The target was putative translation initiation factor 1 (eIF-1/SUI1) from Pseudomonadota.

Target sequence: MCKQAAAPSGDGVARVRRETKGRKGKGVTTIAGLALEPLALAQLGKALKAQCGSGGTVKDGVIEIQGDHVEKVMTHLKQQGFSVKKSGG

Starting antibody Fv, numbered sequentially along each chain: VH: QVQLVESGGGVVRPGRSLRLSCAASGFTFSNANMNWVRQAPGKGLEWVAYIENDGDLKYYRDSVKGRFTISRDDSKNTLYLQMNSLRTEDTAVYYCARLNGIGFTSSSGSNENYVWGLGTTVTVSS VL: DIVMTQSPLSLSVTPGEPASISCRSSQSLVNQYGLNPVDWYLQKPGHSPQLLIYLASNRASGVPDRFSGSGSGTEYTLKISRVEAEDVGVYYCMQRIQKPYTFGQGTKLEIK

All structures and binding changes were computed predictions, not laboratory measurements.

## Mutant 1: VH G103D

Against the starting sequence, VH G103D was predicted to give a poorer binder. This CDR-H3 glycine had no consistent target contact, and with aspartate the complex could not be modelled reliably. The added charge or reduced backbone freedom may have mattered, but the contacts offered no explanation.

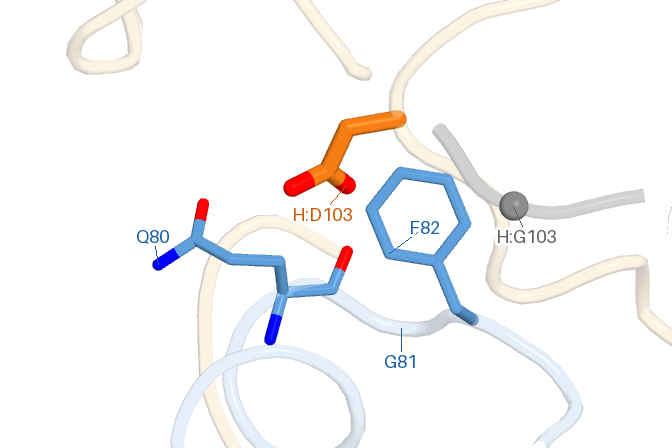
VH G103D overlaid on the parent pose near target Q80, G81 and F82, with the old residue gray, the new one orange and the target blue. Each close-up shows one of several predicted models, with close polar atoms joined by dashes; the text counts only contacts that most of the models share.

## Mutant 2: VH N53F

For VH N53F, binding was expected to fall. In CDR-H2, N53 had rested against target S83 and hydrogen-bonded to the backbone of target V84. Phenylalanine is bulkier and cannot make that bond, which may explain why no dependable binding pose emerged.

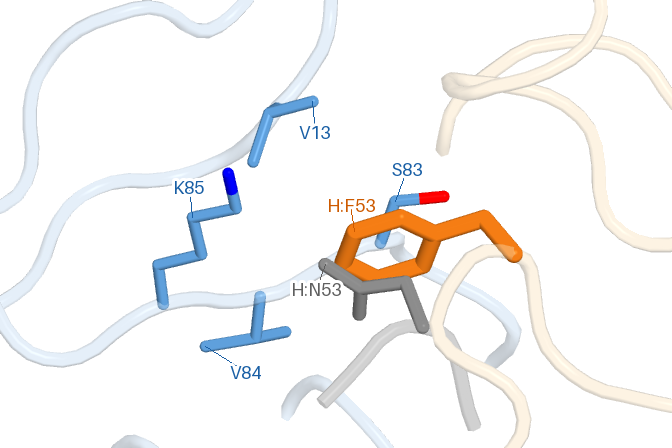
VH N53F beside target V13, S83, V84 and K85.

## Mutant 3: VH I102G + G109S

With VH I102G + G109S, the Fv was predicted to stick about as tightly as before, and neither substitution was kept. Neither CDR-H3 position had engaged the target steadily. Afterwards, G102 only grazed target Q80, G81 and F82, and S109 remained uninvolved.

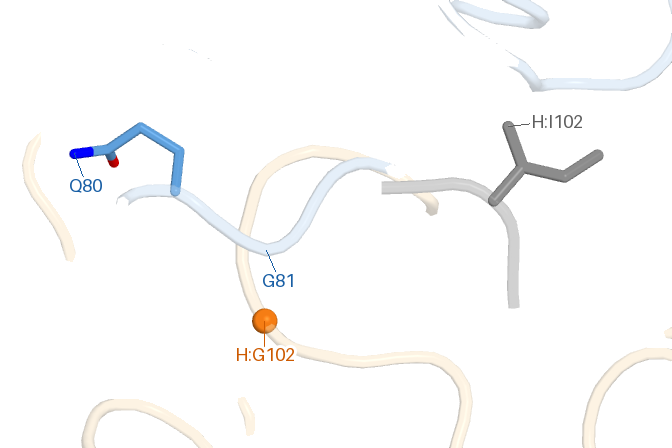
VH I102G near target Q80 and G81, with the parent overlaid on the mutant pose.

## Mutant 4: VH N53G

Compared with the parent sequence, VH N53G was modelled as a weaker binder. Glycine removed the side chain that had met target S83 and V84, and the pose became uncertain. Since both a larger and a smaller residue fared worse, asparagine's hydrogen bond probably mattered beyond size alone.

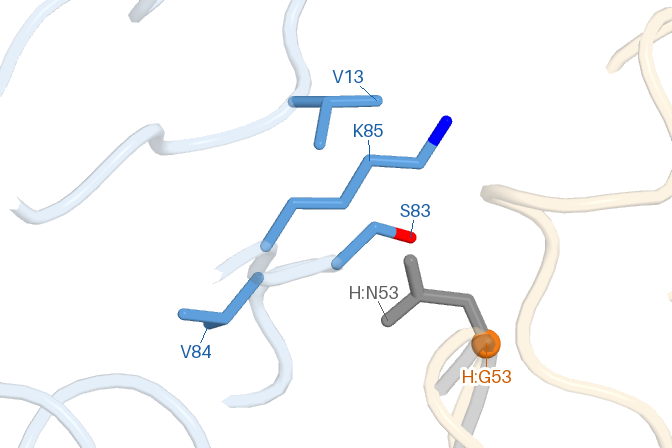
VH N53G overlaid on the parent pose beside target V13, S83, V84 and K85.

## Mutant 5: VH N31D + F104I

For VH N31D + F104I, predicted binding fell. In CDR-H1, N31 had hydrogen-bonded to target D11 and K85, made a backbone hydrogen bond to S83 and packed against V13. VH F104 had only brushed target Q80 and F82. The mutant could not be placed reliably. Its aspartate may have repelled target D11, but the two substitutions' effects could not be separated.

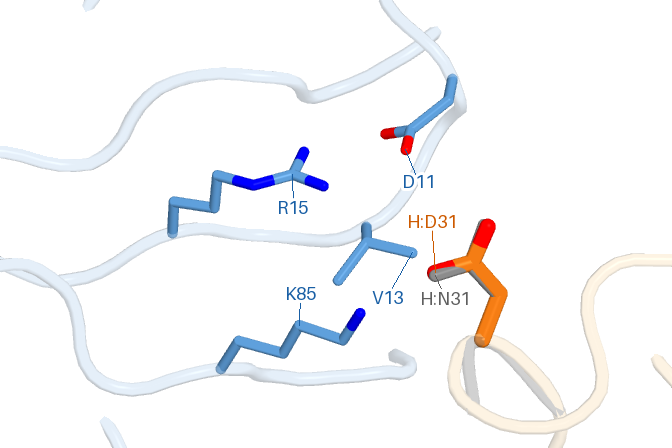
VH N31D overlaid on the parent pose near target D11, V13, R15 and K85.

## Mutant 6: VH N53W

VH N53W was expected to make the Fv stick less tightly. As with phenylalanine and glycine, a convincing pose was lacking. Tryptophan can donate a hydrogen bond, but its large ring probably could not reproduce the fit of a compact amide against target S83 and V84.

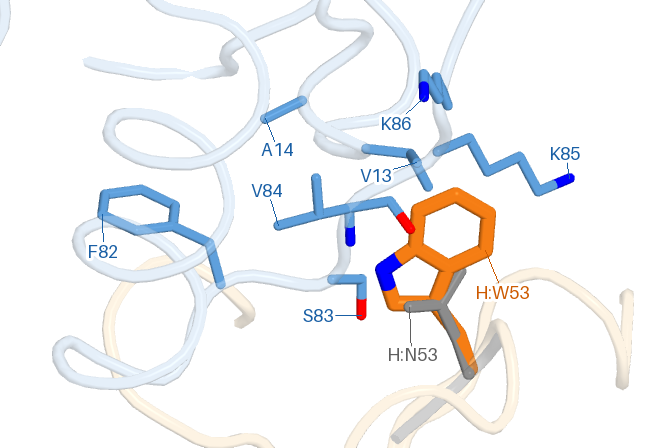
VH N53W overlaid on the parent pose near target V13, A14 and F82 through K86.

## Mutant 7: VH S30Y

Against the parent sequence, VH S30Y was predicted to leave a poorer binder. The CDR-H1 serine had hydrogen-bonded to target K85, whereas the mutant had no trustworthy pose. Tyrosine also carries a hydroxyl, but holds it much farther from the backbone, perhaps too far for this partner.

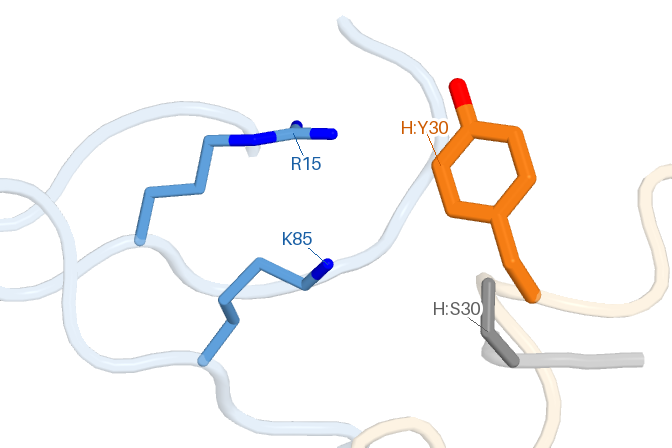
VH S30Y beside target R15 and K85.

## Mutant 8: VH F104H + VL Q32L

For VH F104H + VL Q32L, binding was expected to rise, and this mutant became the parent sequence. VH position 104 traded glancing contacts with target Q80 and F82 for equally light ones with A35 and L36. VL Q32, in CDR-L1, had skimmed target A47, H76 and Q80, while leucine skimmed Q43 and Q80. Its neighbour VL Y33 gained packing against target F82. The benefit may therefore have come from the loops settling differently, and neither substitution could be credited alone.

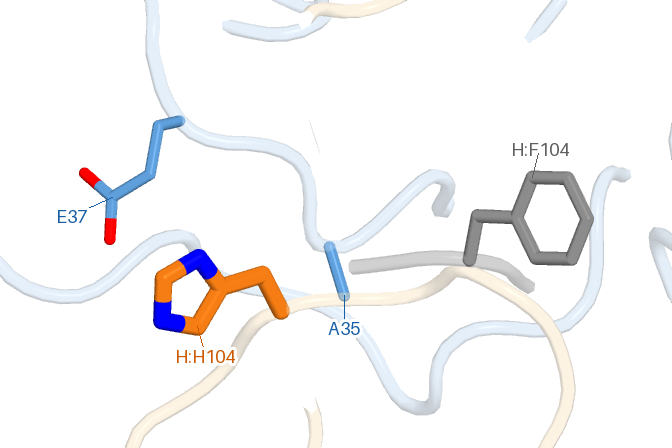
VH F104H near target A35 and E37, with the previous parent overlaid on the mutant pose.

## Mutant 9: VH D56N

VH D56N was predicted to make the Fv stick more tightly, and it was carried forward. A salt bridge from CDR-H2 to target K78 gave way to a faint contact, while VH H104 gained packing against target A35. With VH E52 and D54 also near that lysine, removing one negative charge may have eased repulsion within the loop. A salt bridge is not automatically a net benefit.

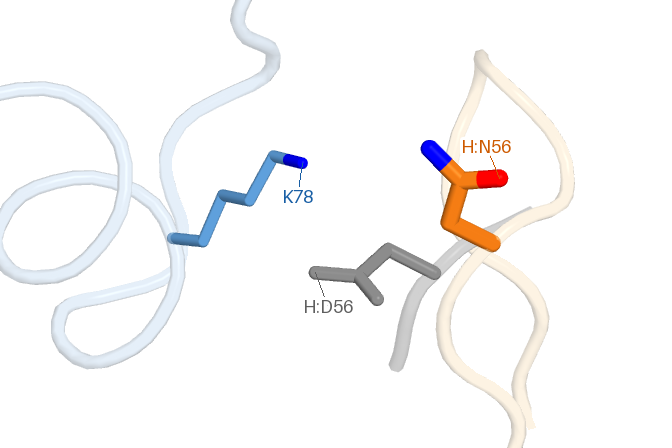
VH D56N beside target K78.

## Mutant 10: VH N56W

Relative to the new parent sequence, VH N56W was modelled as a far poorer binder. Asparagine had scarcely reached target K78, yet tryptophan left the complex without a reliable pose. The position had accommodated two small polar residues, so a large aromatic ring probably fitted badly.

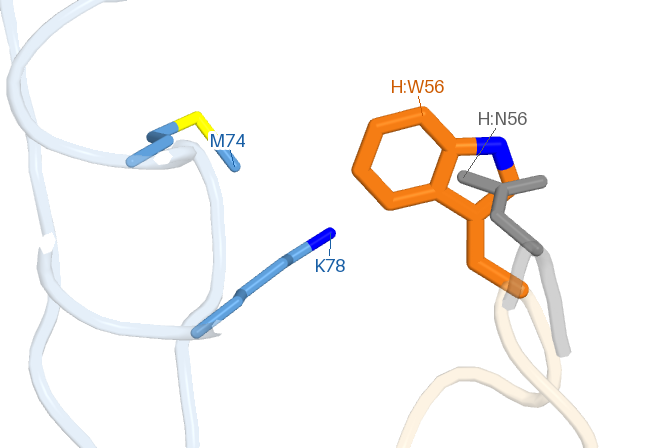
VH N56W near target M74 and K78.

## Mutant 11: VH N100D + VL Y33K

For VH N100D + VL Y33K, predicted binding fell sharply. VH N100, in CDR-H3, had only grazed target S83, but VL Y33 had lain against target Q43, L44, Q80 and F82. No credible pose remained. Putting a charge in place of a ring on this partly hydrophobic patch was a plausible cause, although the aspartate may also have contributed.

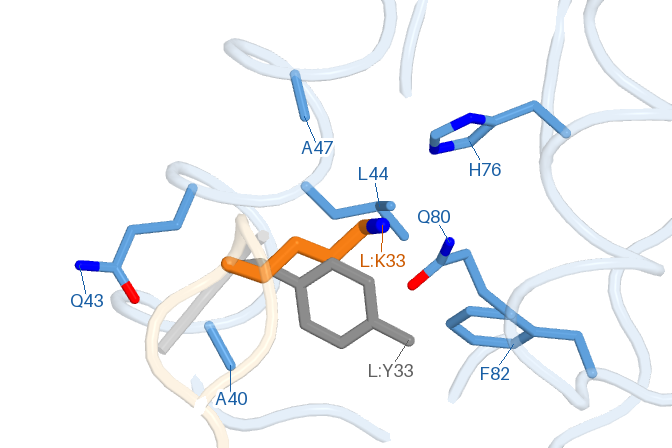
VL Y33K overlaid on the parent pose among target Q43, L44, H76, Q80 and F82.

## Mutant 12: VH D54E + G103D

With VH D54E + G103D, the Fv was expected to stick much as before, so the parent sequence stayed. Glutamate preserved the salt bridge to target K78 and added packing. VH G103 had by now formed a backbone hydrogen bond with target A35, whereas D103 packed against it instead. VH T105 made the same trade, VH H104 lost its packing there, and VH N33 lost a hydrogen bond to target S83. G103D had been unfavorable alone, so either the changed parent or D54E may have offset its cost.

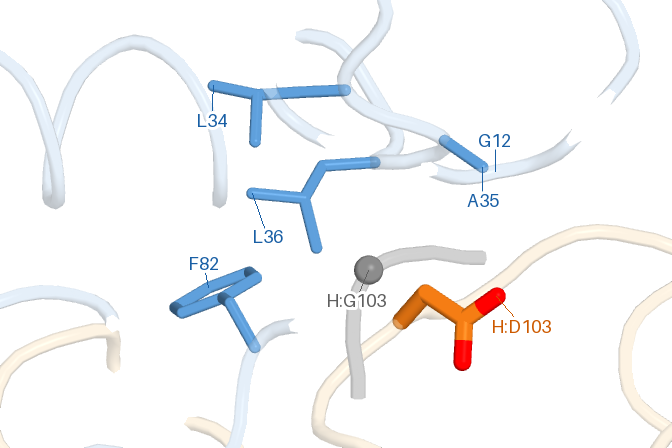
VH G103D near target G12, L34, A35, L36 and F82.

## Mutant 13: VH G103F + T105V

Against the parent sequence, VH G103F + T105V was predicted to give a weaker binder. F103 packed against target L36 and F82, but both positions lost their backbone hydrogen bonds with target A35. Valine also lacked the hydroxyl that had bonded to the backbone of target E37, and made only light contacts. Elsewhere, VH N33, VH H104 and VL Y33 lost contacts with target S83, A35 and Q43, respectively. The new hydrophobic packing apparently did not repay these losses.

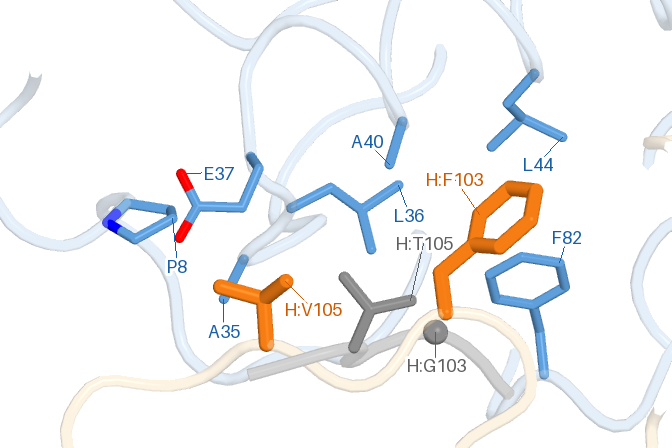
VH G103F + T105V near target A35, L36, E37 and F82, with the parent overlaid on the mutant pose.

## Mutant 14: VH E52N

For VH E52N, binding was expected to rise greatly, and the substitution joined the parent sequence. Glutamate had packed against target K78 and formed a salt bridge with it. Asparagine hardly touched that lysine, and VH L57 packed against it instead. As with D56N, the result suggested that CDR-H2 had carried more acids than one lysine could compensate. VH D54 remained to pair with the charge.

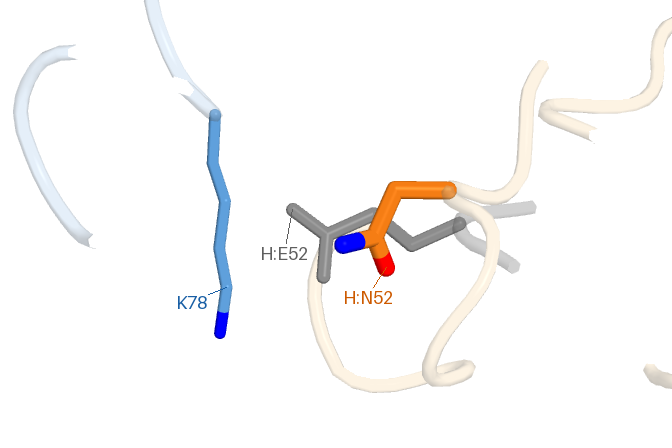
VH E52N beside target K78.

## Mutant 15: VH H104I + VL Y33F

VH H104I + VL Y33F was predicted to loosen the Fv's grip severely. VH H104 had hydrogen-bonded to the backbone of target G10 and packed against D11, G12 and A35, while isoleucine met target E37 instead. VL F33 retained packing with target Q43, L44 and F82, but lost A47, Q80 and tyrosine's hydrogen bond to H76. VH N100, I102 and G103 also lost contacts, although VH T105 gained packing against target A35. Both substitutions removed a hydrogen-bonding group, and either could have driven the decline.

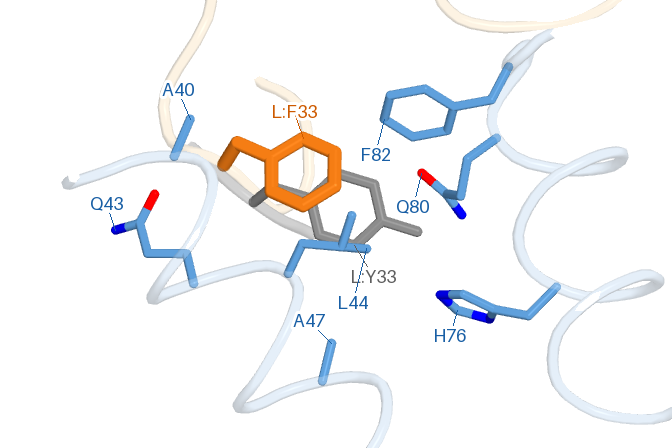
VL Y33F among target Q43, L44, A47, H76, Q80 and F82.

## Mutant 16: VL L35S

Compared with the parent sequence, VL L35S was modelled as a poorer binder. The CDR-L1 leucine had covered target A40, on a helix, while the short, polar serine made no lasting contact. VH N100, I102 and H104 also lost contacts with target S83, G81 and D11, respectively, suggesting that the leucine helped seat the wider interface.

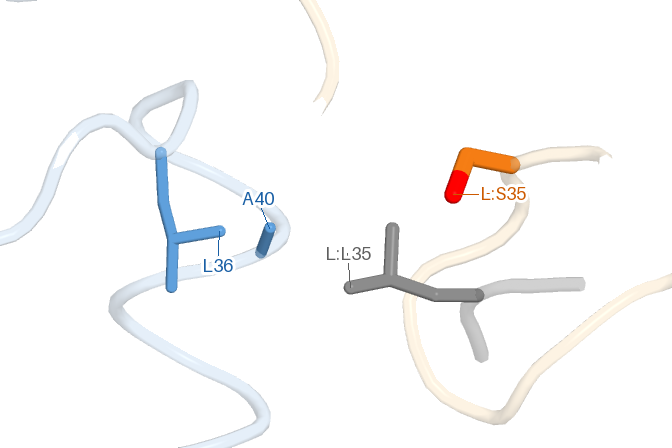
VL L35S near target L36 and A40.

## Mutant 17: VH N31Q

For VH N31Q, predicted binding dropped steeply. Glutamine kept the contacts with target V13 and S83 but hydrogen-bonded to D11 instead of K85. VH S30 also lost its bond to target K85, and VH I102 and T105 lost contacts with target G81 and E37. One extra methylene seemed enough to disturb a closely fitted network.

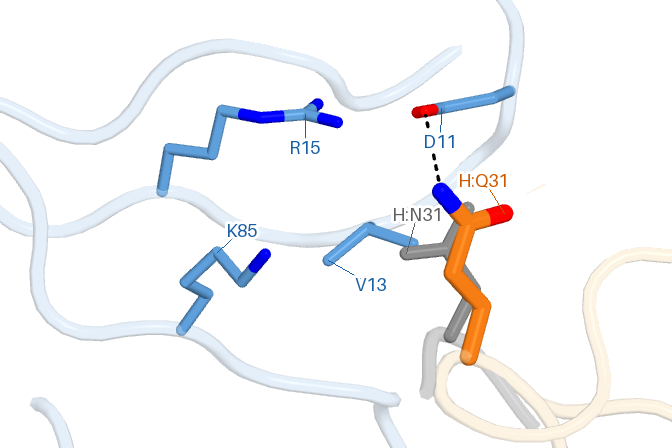
VH N31Q near target D11, V13, R15 and K85.

## Mutant 18: VH L57T

VH L57T was expected to make the Fv stick less tightly. The CDR-H2 leucine had packed against target K78, which threonine only brushed, probably being too short to cover the lysine's hydrocarbon stem. VH N100, I102 and T105 also lost contacts with target S83, G81 and E37, respectively.

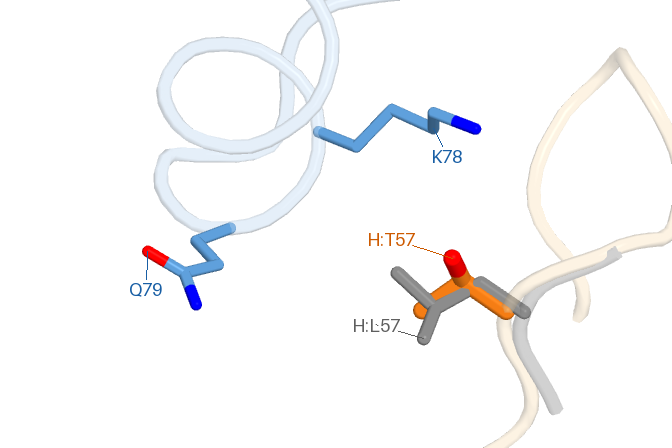
VH L57T beside target K78 and Q79.

## What the predictions favored

The best design was mutant 14, carrying VH E52N + D56N + F104H and VL Q32L. It was predicted to bind far better than the starting sequence, with a confidently modelled interface.

Final sequence: VH: QVQLVESGGGVVRPGRSLRLSCAASGFTFSNANMNWVRQAPGKGLEWVAYINNDGNLKYYRDSVKGRFTISRDDSKNTLYLQMNSLRTEDTAVYYCARLNGIGHTSSSGSNENYVWGLGTTVTVSS VL: DIVMTQSPLSLSVTPGEPASISCRSSQSLVNLYGLNPVDWYLQKPGHSPQLLIYLASNRASGVPDRFSGSGSGTEYTLKISRVEAEDVGVYYCMQRIQKPYTFGQGTKLEIK

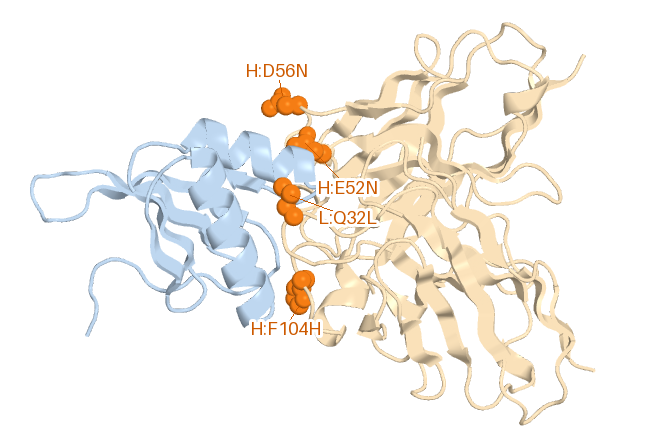
The final complex, with the target pale blue, the binder pale orange and the substituted side chains as orange spheres.

Along target S83 to K85, the predictions favored short polar side chains: serine at VH 30 and asparagine at VH 31 and 53. Around target K78, they favored a single acid at VH 54, neutral asparagines at VH 52 and 56, and leucine at VH 57 for packing.

In CDR-H3, the favored arrangement had VH G103 and T105 hydrogen-bonding to the target backbone around A35, with VH H104 reaching the target's G10 to G12 loop. On the target's helices, it had tyrosine at VL 33, offering both a ring and a hydroxyl, and hydrophobic leucine at VL 35. The evidence for VH H104, VH T105, VL L32 and VL Y33 came from paired substitutions, so their individual importance was less certain.

The predictions argued against crowding acids around target K78, placing bulky aromatics at VH 30, 53 or 56, lengthening VH N31, removing the VH N53 side chain, or exchanging the packing leucines for small polar residues.